The target was a helix-turn-helix domain-containing protein from Microbacterium. Its site comprised two helical stretches and their adjoining loops, where hydrophobic side chains lay among charged and polar ones.

Target sequence: MRPGVATSEVYLSPSQVCDLVPGMTVANLKDLRASGKGPAFCKPTGDSGKVTVYKQSDVIAWVERSRKSTTEQP

Starting binder, an antibody Fv: VH: EVQLVESGGGLVQPGGSLRLSCVASGLTLSKYPMSWVRQAPGKGLEWVSAISPKGSLTYYSDSVKGRFTISRDSSMNTLYLQMDSLRVEDTAVYFCARELQIEVEGFRKPLPDLAYWGQGTLVTVSS VL: QSVVTQPPSVSAAPGQKVTISCSGGSFNSPYYRVSWYQQLPGTAPKLLIYDNNQRPSGIPDRFSGSKSGTSATLDITGLQTGDEADYYCGTGNLATQTGVFGGGTKLTVL

Computed backbone of the complex, before any changes:
Amino acid sequence: MRPGVATSEVYLSPSQVCDLVPGMTVANLKDLRASGKGPAFCKPTGDSGKVTVYKQSDVIAWVERSRKSTTEQP
Amino acid sequence: EVQLVESGGGLVQPGGSLRLSCVASGLTLSKYPMSWVRQAPGKGLEWVSAISPKGSLTYYSDSVKGRFTISRDSSMNTLYLQMDSLRVEDTAVYFCARELQIEVEGFRKPLPDLAYWGQGTLVTVSS
Amino acid sequence: QSVVTQPPSVSAAPGQKVTISCSGGSFNSPYYRVSWYQQLPGTAPKLLIYDNNQRPSGIPDRFSGSKSGTSATLDITGLQTGDEADYYCGTGNLATQTGVFGGGTKLTVL
């Protein structure tokens, strides 16, 4: 199998991103898009369109780049 | 104390159906991603399925995709695995498990690391 | 690629150190994190190590993990008879949010 070959990509709506990343809100995602600080996103209906989607792997990569020490313990 | 208790296992013929349940105490299931993991007798662990906290995202291993359906009921604090078209190779102890989460700038991101496990329920598929 | 390989068994005497290896081609990526689980006979697995080398609360520091290149290791020092168990490494595929486990390693203490 060739390195980097994805079997499928999942694209998420902003509300699905908030399900994947609890604590995130659609408003927060919009602010992050505006400031250039959030996950990479796509505008499939054009730059001025209302539709925004996120590739699931880009959302996870963004969260992983932001990792801090955790206090969650069993 | 977090506890996860699976039920609904049993003996079923090939082609049959079962629904497994996992009831949680000490946590609200709908705040956490959850997984099902199975272990055939004398064999290793195999990840089966996962579901996002609100249930809008579900994930399946290739071995069960199209046959199994993961779901949750927030009002009952219960996770389900509907198993259809069962095969002999689905024979296993099925565990439910809560994924670990880490805090990132006030957000929590699920890790695929399984911090809390139930004790399992046995499913036997045999003619 | 989701093949993850472990030796089927390892052994060492009480008080000694043992190293259990886990290898996978995808481990070179920083987005594939390795976890380790202990399964005592007749029980559910227990998380020992997450995020390559982090210990959950309650796991003694004689358990440690590392990841380098395509390989990860679990080190257990000061072996006790109660450490006899099956040990599994696991990792996730960030693109698909799916999991995979190694085949497991049976640890025998003396």
């Amino acid at each position: 199998m060739r390195p980097g070959v994805a079997t499928s990509e999942v694209y998420l709506s902003p509300s699905q991103v908030c399900d994947l990343v609890p604590g995130m809100t659609v408003a927060n995602l919009k602010d992050l898009r505006a400031s250039g600080k959030g996950p990479a996103f796509c505008k499939p209906t054009g730059d001025s369109g209302k539709v925004t989607v996120y590739k699931q792997s880009d959302v996870i990569a963004w969260v992983e780049r932001s990792r801090k020490s955790t206090t969650e313990q069993p | 104390e977090v506890q996860l208790v699976e039920s609904g296992g049993g003996l079923v013929q090939p082609g049959g159906s079962l629904r497994l349940s996992c009831v949680a105490s000490g946590l609200t299931l709908s705040k956490y991603p959850m997984s099902w993991v199975r272990q055939a007798p004398g064999k290793g662990l195999e990840w089966v399925s996962a579901i996002s906290p609100k249930g809008s995202l579900t994930y399946y291993s290739d071995s069960v995709k199209g046959r199994f359906t993961i779901s949750r009921d927030s009002s009952m604090n219960t996770l389900y695995l509907q198993m259809d078209s069962l095969r002999v190779e689905d024979t296993a102890v099925y565990f439910c498990a809560r994924e670990l989460q880490i805090e990132v700038e006030g957000f929590r991101k699920p890790l695929p690391d399984l911090a809390y496990w139930g004790q399992g329920t046995l499913v036997t598929v045999s003619s | 690629q989701s093949v993850v390989t472990q030796p089927p068994s390892v052994s060492a005497a009480p008080g000694q150190k043992v190293t259990i290896s886990c290898s996978g081609g995808s481990f070179n990526s920083p987005y594939y994190r390795v976890s380790w689980y202990q399964q005592l006979p007749g029980t559910a697995p227990k998380l020992l190590i997450y995020d390559n080398n982090q210990r959950p609360s309650g796991i003694p520091d004689r358990f440690s993990g590392s990841k380098s290149g395509t390989s990860a290791t679990l080190d257990i020092t000061g072996l006790q008879t109660g450490d006899e168990a099956d040990y599994y490494c696991g990792t996730g595929n960030l693109a698909t949010q799916t999991g995979v486990f190694g085949g497991g390693t049976k640890l025998t203490v003396l």

Residues are numbered sequentially along each chain, without an antibody numbering scheme. Every structure and binding effect described here was computed, not measured. Each candidate was made from the best design so far, called the template, and compared with it.

At the start, CDR-H2 surrounded target Asp19 with hydrogen bonds, while CDR-H3 lay across target Leu20 to Met24 and reached the helix bearing Val63. Light-chain Arg33 and Asp51 formed salt bridges with target Glu64 and Arg67, respectively.

## Candidate 1: heavy-chain 109

Predicted binding by the heavy-chain Lys109Leu variant surpassed that of the starting design. In CDR-H3, the lysine had touched target Val63 and formed a salt bridge with Glu64. Leucine gave up that bridge and lay against target Ile60, Val63 and Glu64. As the binder shifted, heavy-chain Val104 gained target Val63 and Arg67, and heavy-chain Phe107 reached target Trp62, although light-chain Tyr31 left target Glu64. Hydrophobic packing on this helix was probably worth more than the charge pair. This became the template.

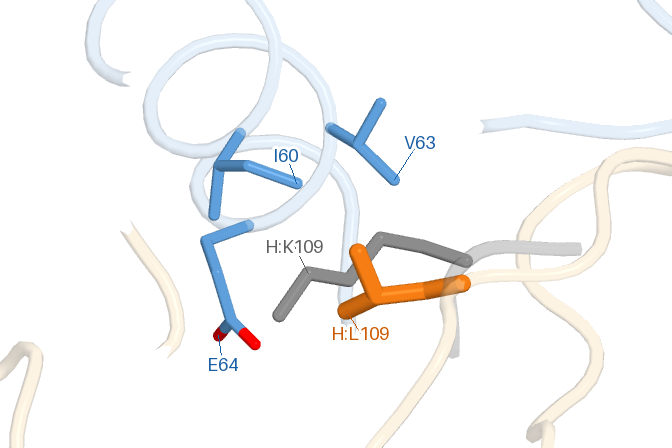
Heavy-chain Lys109Leu, with the old side chain in gray, the new one in orange, and target Ile60, Val63 and Glu64 in blue. In every panel, a dashed line is a polar contact in that particular model; the description keeps to bonds found in a majority of the models.

## Candidate 2: heavy-chain 102

Heavy-chain Ile102Val made no appreciable difference to predicted binding. This CDR-H3 isoleucine had rested against target Arg67 and Pro74, whereas valine, one carbon smaller, met Thr70. The new contact may have offset the old ones. The template was kept.

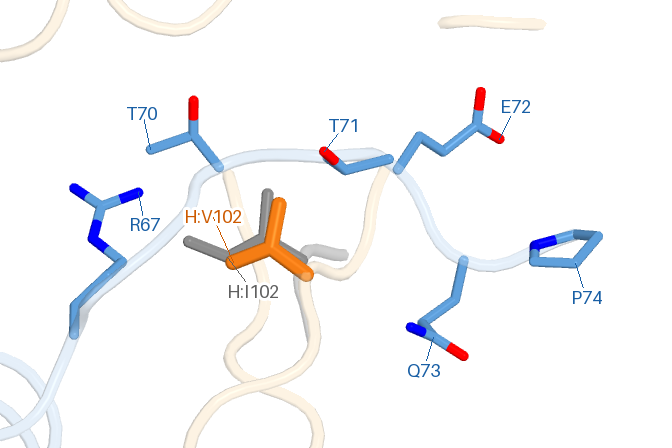
Heavy-chain Ile102Val with target Arg67 and Thr70 through Pro74.

## Candidate 3: heavy-chain 102, light-chain 32 and 94

Edited by heavy-chain Ile102Val and light-chain Tyr32Asn and Leu94Ile, the binder was expected to bind about as strongly as the template. Heavy-chain Val102 again traded target Arg67 and Pro74 for Thr70. Light-chain position 32 in CDR-L1 had no lasting contact either way, and position 94 in CDR-L3 moved from target Glu64 to Ile60. Heavy-chain Tyr59, Leu109 and Pro110 lost packing against target Gln56, Glu64 and Leu20, respectively, without an evident net cost. The template stood.

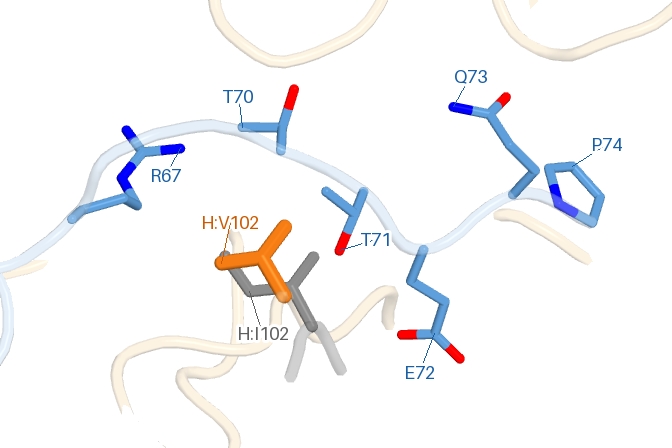
The heavy-chain Ile102Val edit, drawn with target Arg67 and Thr70 through Pro74.

## Candidate 4: heavy-chain 56

With heavy-chain Ser56Gly, predicted affinity fell sharply. This CDR-H2 serine had made backbone hydrogen bonds with target Gln16 and Asp19, and its hydroxyl also bonded to Asp19. The variant could not be placed reliably on the target, so its contacts were unknown. Glycine lacks the hydroxyl and loosens the backbone, and either change could have disrupted the loop around the aspartate. The edit was dropped.

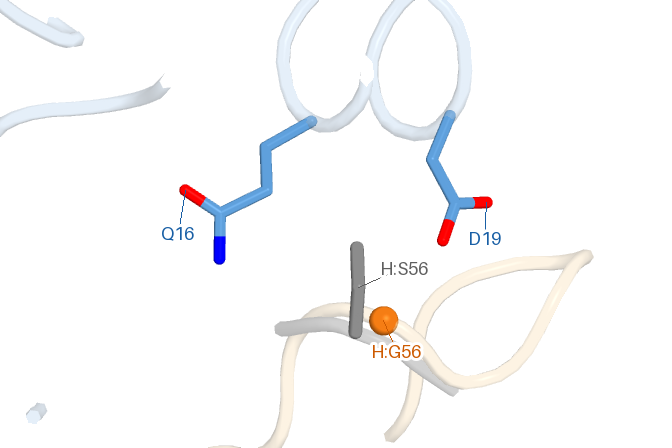
Heavy-chain Ser56Gly with target Gln16 and Asp19.

## Candidate 5: heavy-chain 115

Heavy-chain Ala115Glu appeared to have little effect on modelled binding. The binder shifted, but neither residue at this CDR-H3 position held a steady target contact, so the added charge presumably found no partner. The template was unchanged.

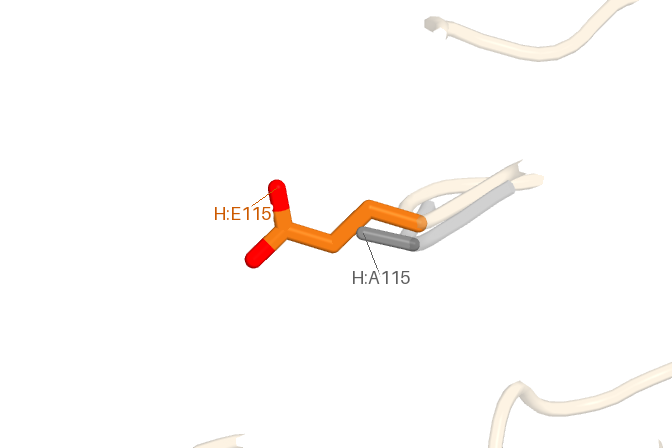
Heavy-chain Ala115Glu, with no target residue near enough to draw.

## Candidate 6: light-chain 32

When light-chain Tyr32Asn was made alone, the binder was predicted to bind better. Neither residue engaged the target consistently, which suggested an indirect effect of the smaller side chain in CDR-L1. The binder settled differently, with heavy-chain Trp47 against target Met1 and Pro3. Heavy-chain Tyr59 gave up its hydrogen bond and packing with target Gln56 to meet Arg2. This became the template.

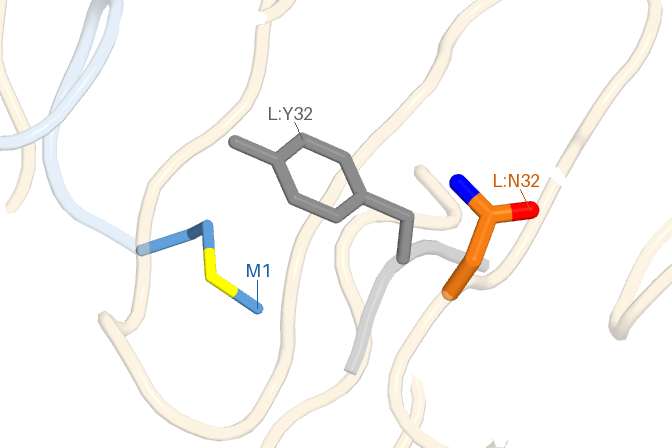
Light-chain Tyr32Asn with target Met1.

## Candidate 7: heavy-chain 102

Predicted binding by the heavy-chain Ile102Val variant trailed that of the new template by a wide margin. Isoleucine had leaned on target Arg67, which valine only grazed. The binder shifted, losing its contacts with target Met1, Arg2 and Pro3, while heavy-chain Tyr59 regained its hydrogen bond to target Gln56. Since the same edit had been neutral earlier, its cost seemed to depend on the surrounding sequence and pose. The template was retained.

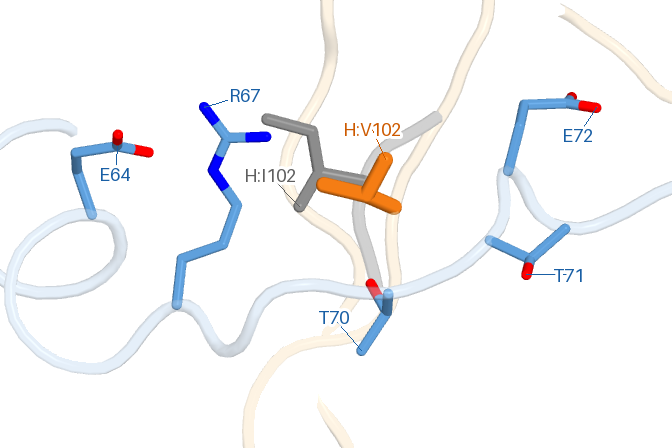
Heavy-chain Ile102Val with target Glu64, Arg67 and Thr70 through Glu72.

## Candidate 8: heavy-chain 31 and 102, light-chain 99

Heavy-chain Lys31Asn and Ile102Val, together with light-chain Gly99Met, made predicted binding stronger. Heavy-chain position 31 in CDR-H1 had no stable contact before or after, and Val102 again only brushed target Arg67. In CDR-L3, light-chain Gly99 had formed backbone-to-backbone hydrogen bonds with target Arg2 and Gly4, but methionine kept no steady contact. The binder shifted off the target's N-terminus, and heavy-chain Tyr59 recovered both its hydrogen bond and its packing with target Gln56.

These contacts did not readily explain the gain. Only heavy-chain Lys31Asn and light-chain Gly99Met separated this candidate from the previous one, but neither was tested alone. All three edits entered the template.

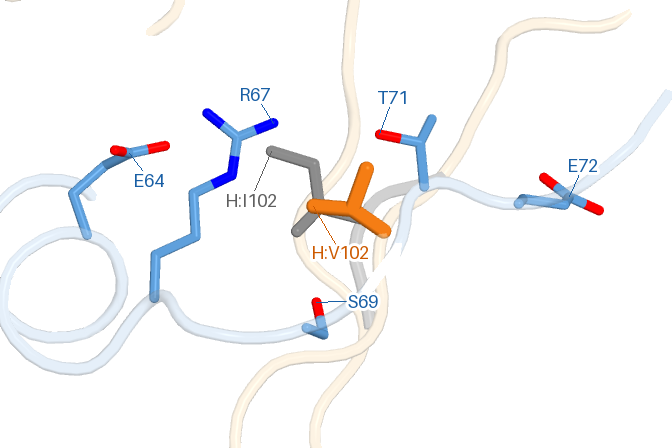
Heavy-chain Ile102Val with target Glu64, Arg67, Ser69, Thr71 and Glu72.

## Candidate 9: heavy-chain 29, light-chain 30 and 94

Once edited by heavy-chain Leu29Ile and light-chain Pro30Lys and Leu94Ile, the binder was expected to bind about as strongly as before. The first two positions, in CDR-H1 and CDR-L1, remained without regular target contacts. Light-chain Ile94 covered target Ile60 and Glu64 just as leucine had. Heavy-chain Glu105 gained a contact with target Ser66 to no clear benefit, and the edits were not kept.

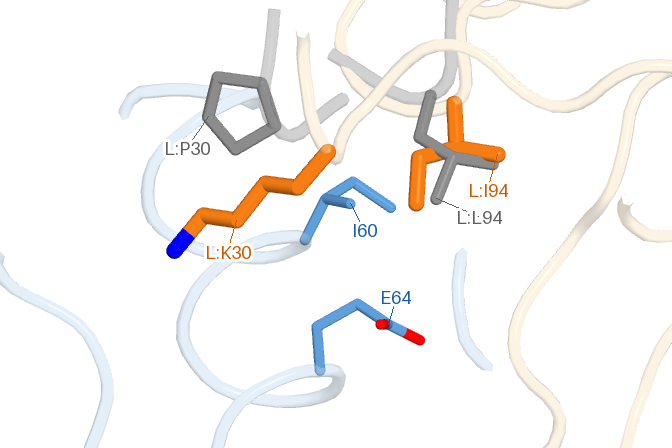
Light-chain Leu94Ile and Pro30Lys with target Ile60 and Glu64.

## Candidate 10: light-chain 94

With light-chain Leu94Ile alone, computed affinity stayed about where it was. Isoleucine kept the contact with target Ile60 but lost that with Glu64. Either aliphatic isomer apparently served against this hydrophobic residue. The template kept leucine.

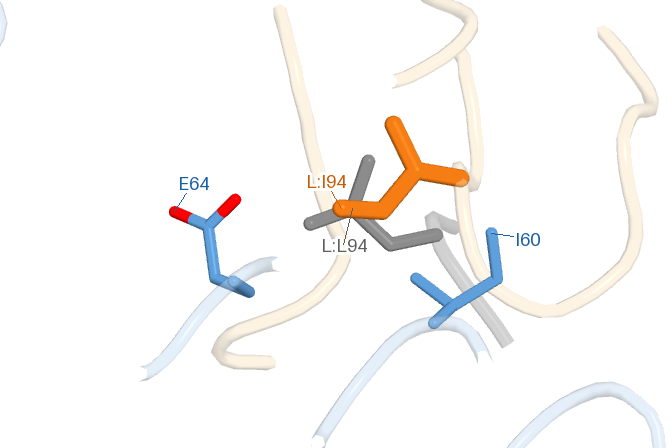
Light-chain Leu94Ile with target Ile60 and Glu64.

## Candidate 11: heavy-chain 55 and 104, light-chain 33

Heavy-chain Gly55Lys and Val104Met, combined with light-chain Arg33His, appeared to impair modelled binding severely. In the template, heavy-chain Gly55 in CDR-H2 made a backbone hydrogen bond to target Asp19, and heavy-chain Val104 in CDR-H3 nestled against target Val63, Ser66 and Arg67. Light-chain Arg33 in CDR-L1 paired with target Glu64, though near the like-charged Arg67.

No dependable arrangement emerged for the variant. Lysine might have strained a turn suited to glycine, methionine might have crowded the helix, and the shorter, mostly neutral histidine might have lost the salt bridge. These possibilities could not be separated, and all three edits were discarded.

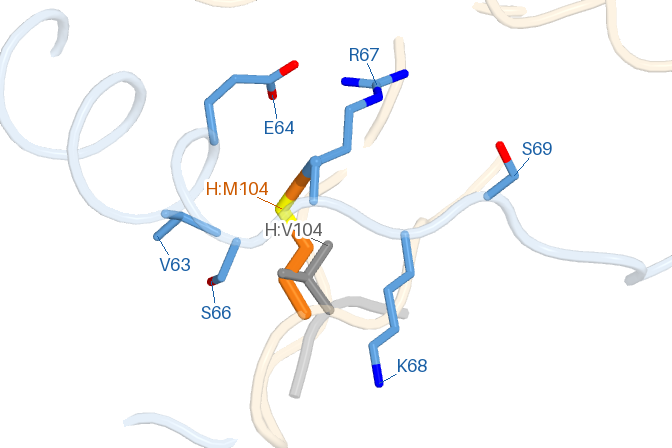
Heavy-chain Val104Met with target Val63, Glu64 and Ser66 through Ser69.

## Candidate 12: heavy-chain 115

When heavy-chain Ala115Glu was made on this later template, the binder was predicted to bind about equally well. Again, neither alanine nor glutamate maintained a target contact, consistent with a position outside the working interface. Alanine stayed.

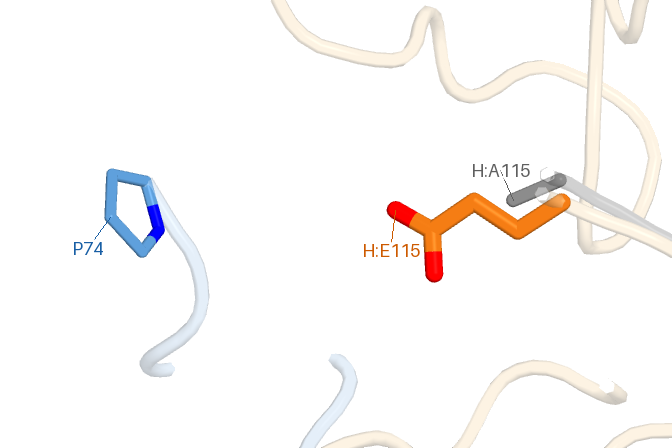
Heavy-chain Ala115Glu with target Pro74.

## Candidate 13: heavy-chain 102

Predicted binding by the heavy-chain Val102Trp variant fell short of the template's. Tryptophan pressed against target Arg67, which valine had scarcely reached, but nearby heavy-chain Val104 lost its contacts with target Val63, Ser66 and Arg67. The bulky ring seemed to gain its own contact by displacing a more useful neighbor. The template kept valine.

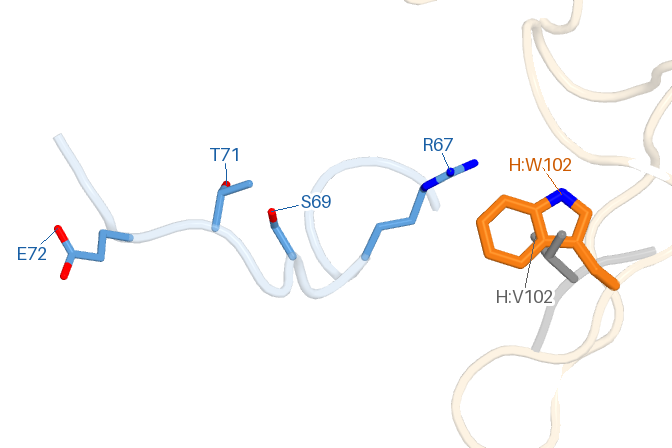
Heavy-chain Val102Trp with target Arg67, Ser69, Thr71 and Glu72.

## Candidate 14: heavy-chain 53, light-chain 31 and 94

Heavy-chain Pro53Gln with light-chain Tyr31Phe and Leu94Pro made predicted binding much weaker. In CDR-H2, proline had rested on target Asp19, whereas glutamine made a backbone hydrogen bond to it and touched target Pro22. The ring at light-chain position 31 slid from target Ile60 and Ala61 to Ala61 and Glu64. Light-chain Pro94 hardly reached target Ile60, where leucine had covered both Ile60 and Glu64. Poorer burial of Ile60 was a plausible cause, as were loop changes from removing one proline and adding another, but no single edit could be blamed. None was carried forward.

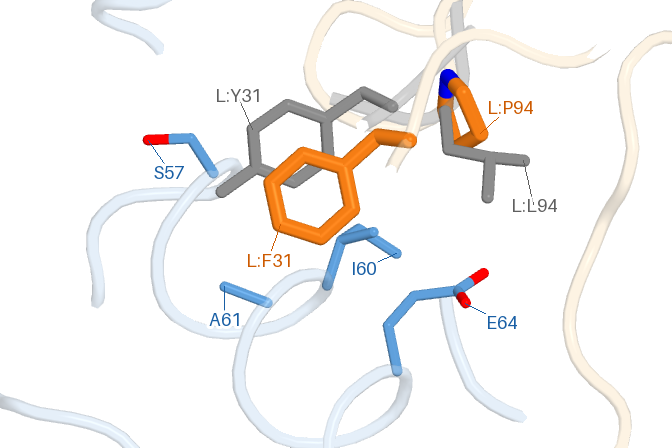
Light-chain Tyr31Phe and Leu94Pro with target Ser57, Ile60, Ala61 and Glu64.

## Candidate 15: heavy-chain 52 and 109, light-chain 31

Edited by heavy-chain Ser52Thr and Leu109Tyr and light-chain Tyr31Gly, the binder was expected to bind less strongly. In CDR-H2, threonine preserved serine's hydrogen bond to target Asp19 and touched Leu20, which heavy-chain Leu57 released. Heavy-chain Tyr109 stayed against target Val63 and Glu64 and hydrogen-bonded to the latter, but lost Ile60. In CDR-L1, glycine gave up tyrosine's contacts with target Ile60 and Ala61.

Heavy-chain Ser56 added packing against target Asp19, and heavy-chain Glu105 formed a salt bridge with target Lys68. Uncovering target Ile60 may have outweighed these gains, although the edits were not tested separately. The template stood.

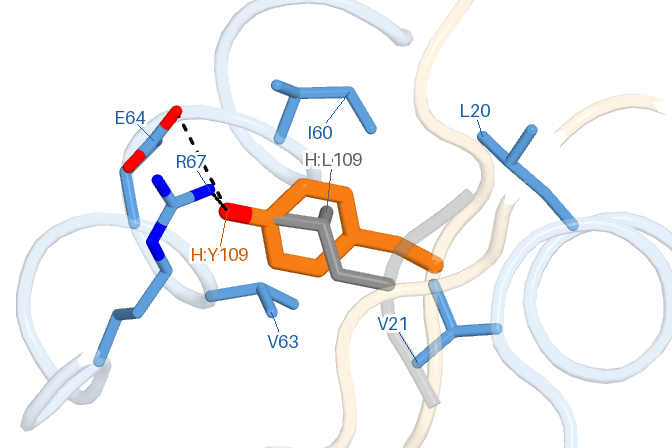
Heavy-chain Leu109Tyr with target Leu20, Val21, Ile60, Val63, Glu64 and Arg67.

## The resulting design and its lessons

The best design was candidate 8, predicted to bind far better than the start and with a confidently modelled interface. It carried heavy-chain Lys31Asn, Ile102Val and Lys109Leu, and light-chain Tyr32Asn and Gly99Met.

Final sequence: VH: EVQLVESGGGLVQPGGSLRLSCVASGLTLSNYPMSWVRQAPGKGLEWVSAISPKGSLTYYSDSVKGRFTISRDSSMNTLYLQMDSLRVEDTAVYFCARELQVEVEGFRLPLPDLAYWGQGTLVTVSS VL: QSVVTQPPSVSAAPGQKVTISCSGGSFNSPYNRVSWYQQLPGTAPKLLIYDNNQRPSGIPDRFSGSKSGTSATLDITGLQTGDEADYYCGTGNLATQTMVFGGGTKLTVL

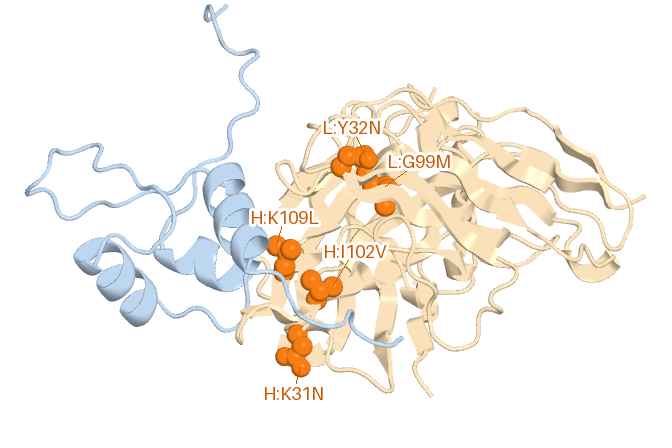
The whole final complex, with the target in pale blue, the binder in pale orange, and side chains that differ from the start as orange spheres.

Around target Asp19, the predictions favored a compact hydrogen-bonding loop at heavy-chain positions 52 to 56, particularly serine at 56. On the target helix bearing Ile60 and Val63, they favored hydrophobic cover: leucine at heavy-chain 109, valine at heavy-chain 104, tyrosine at light-chain 31, and leucine or isoleucine at light-chain 94. The best design also retained aromatic heavy-chain Phe107 against the target's Val21 to Met24 loop, heavy-chain Tyr59 on target Gln56, and the salt bridges of light-chain Arg33 and Asp51, though none of these was probed alone.

The predictions argued against glycine at heavy-chain 56, tryptophan at heavy-chain 102, and combinations that altered CDR-H2 along with the residues facing the target's Ile60 to Arg67 stretch. Overall, they favored preserving the polar grip on target Asp19 and keeping target Ile60 covered over simply adding contacts.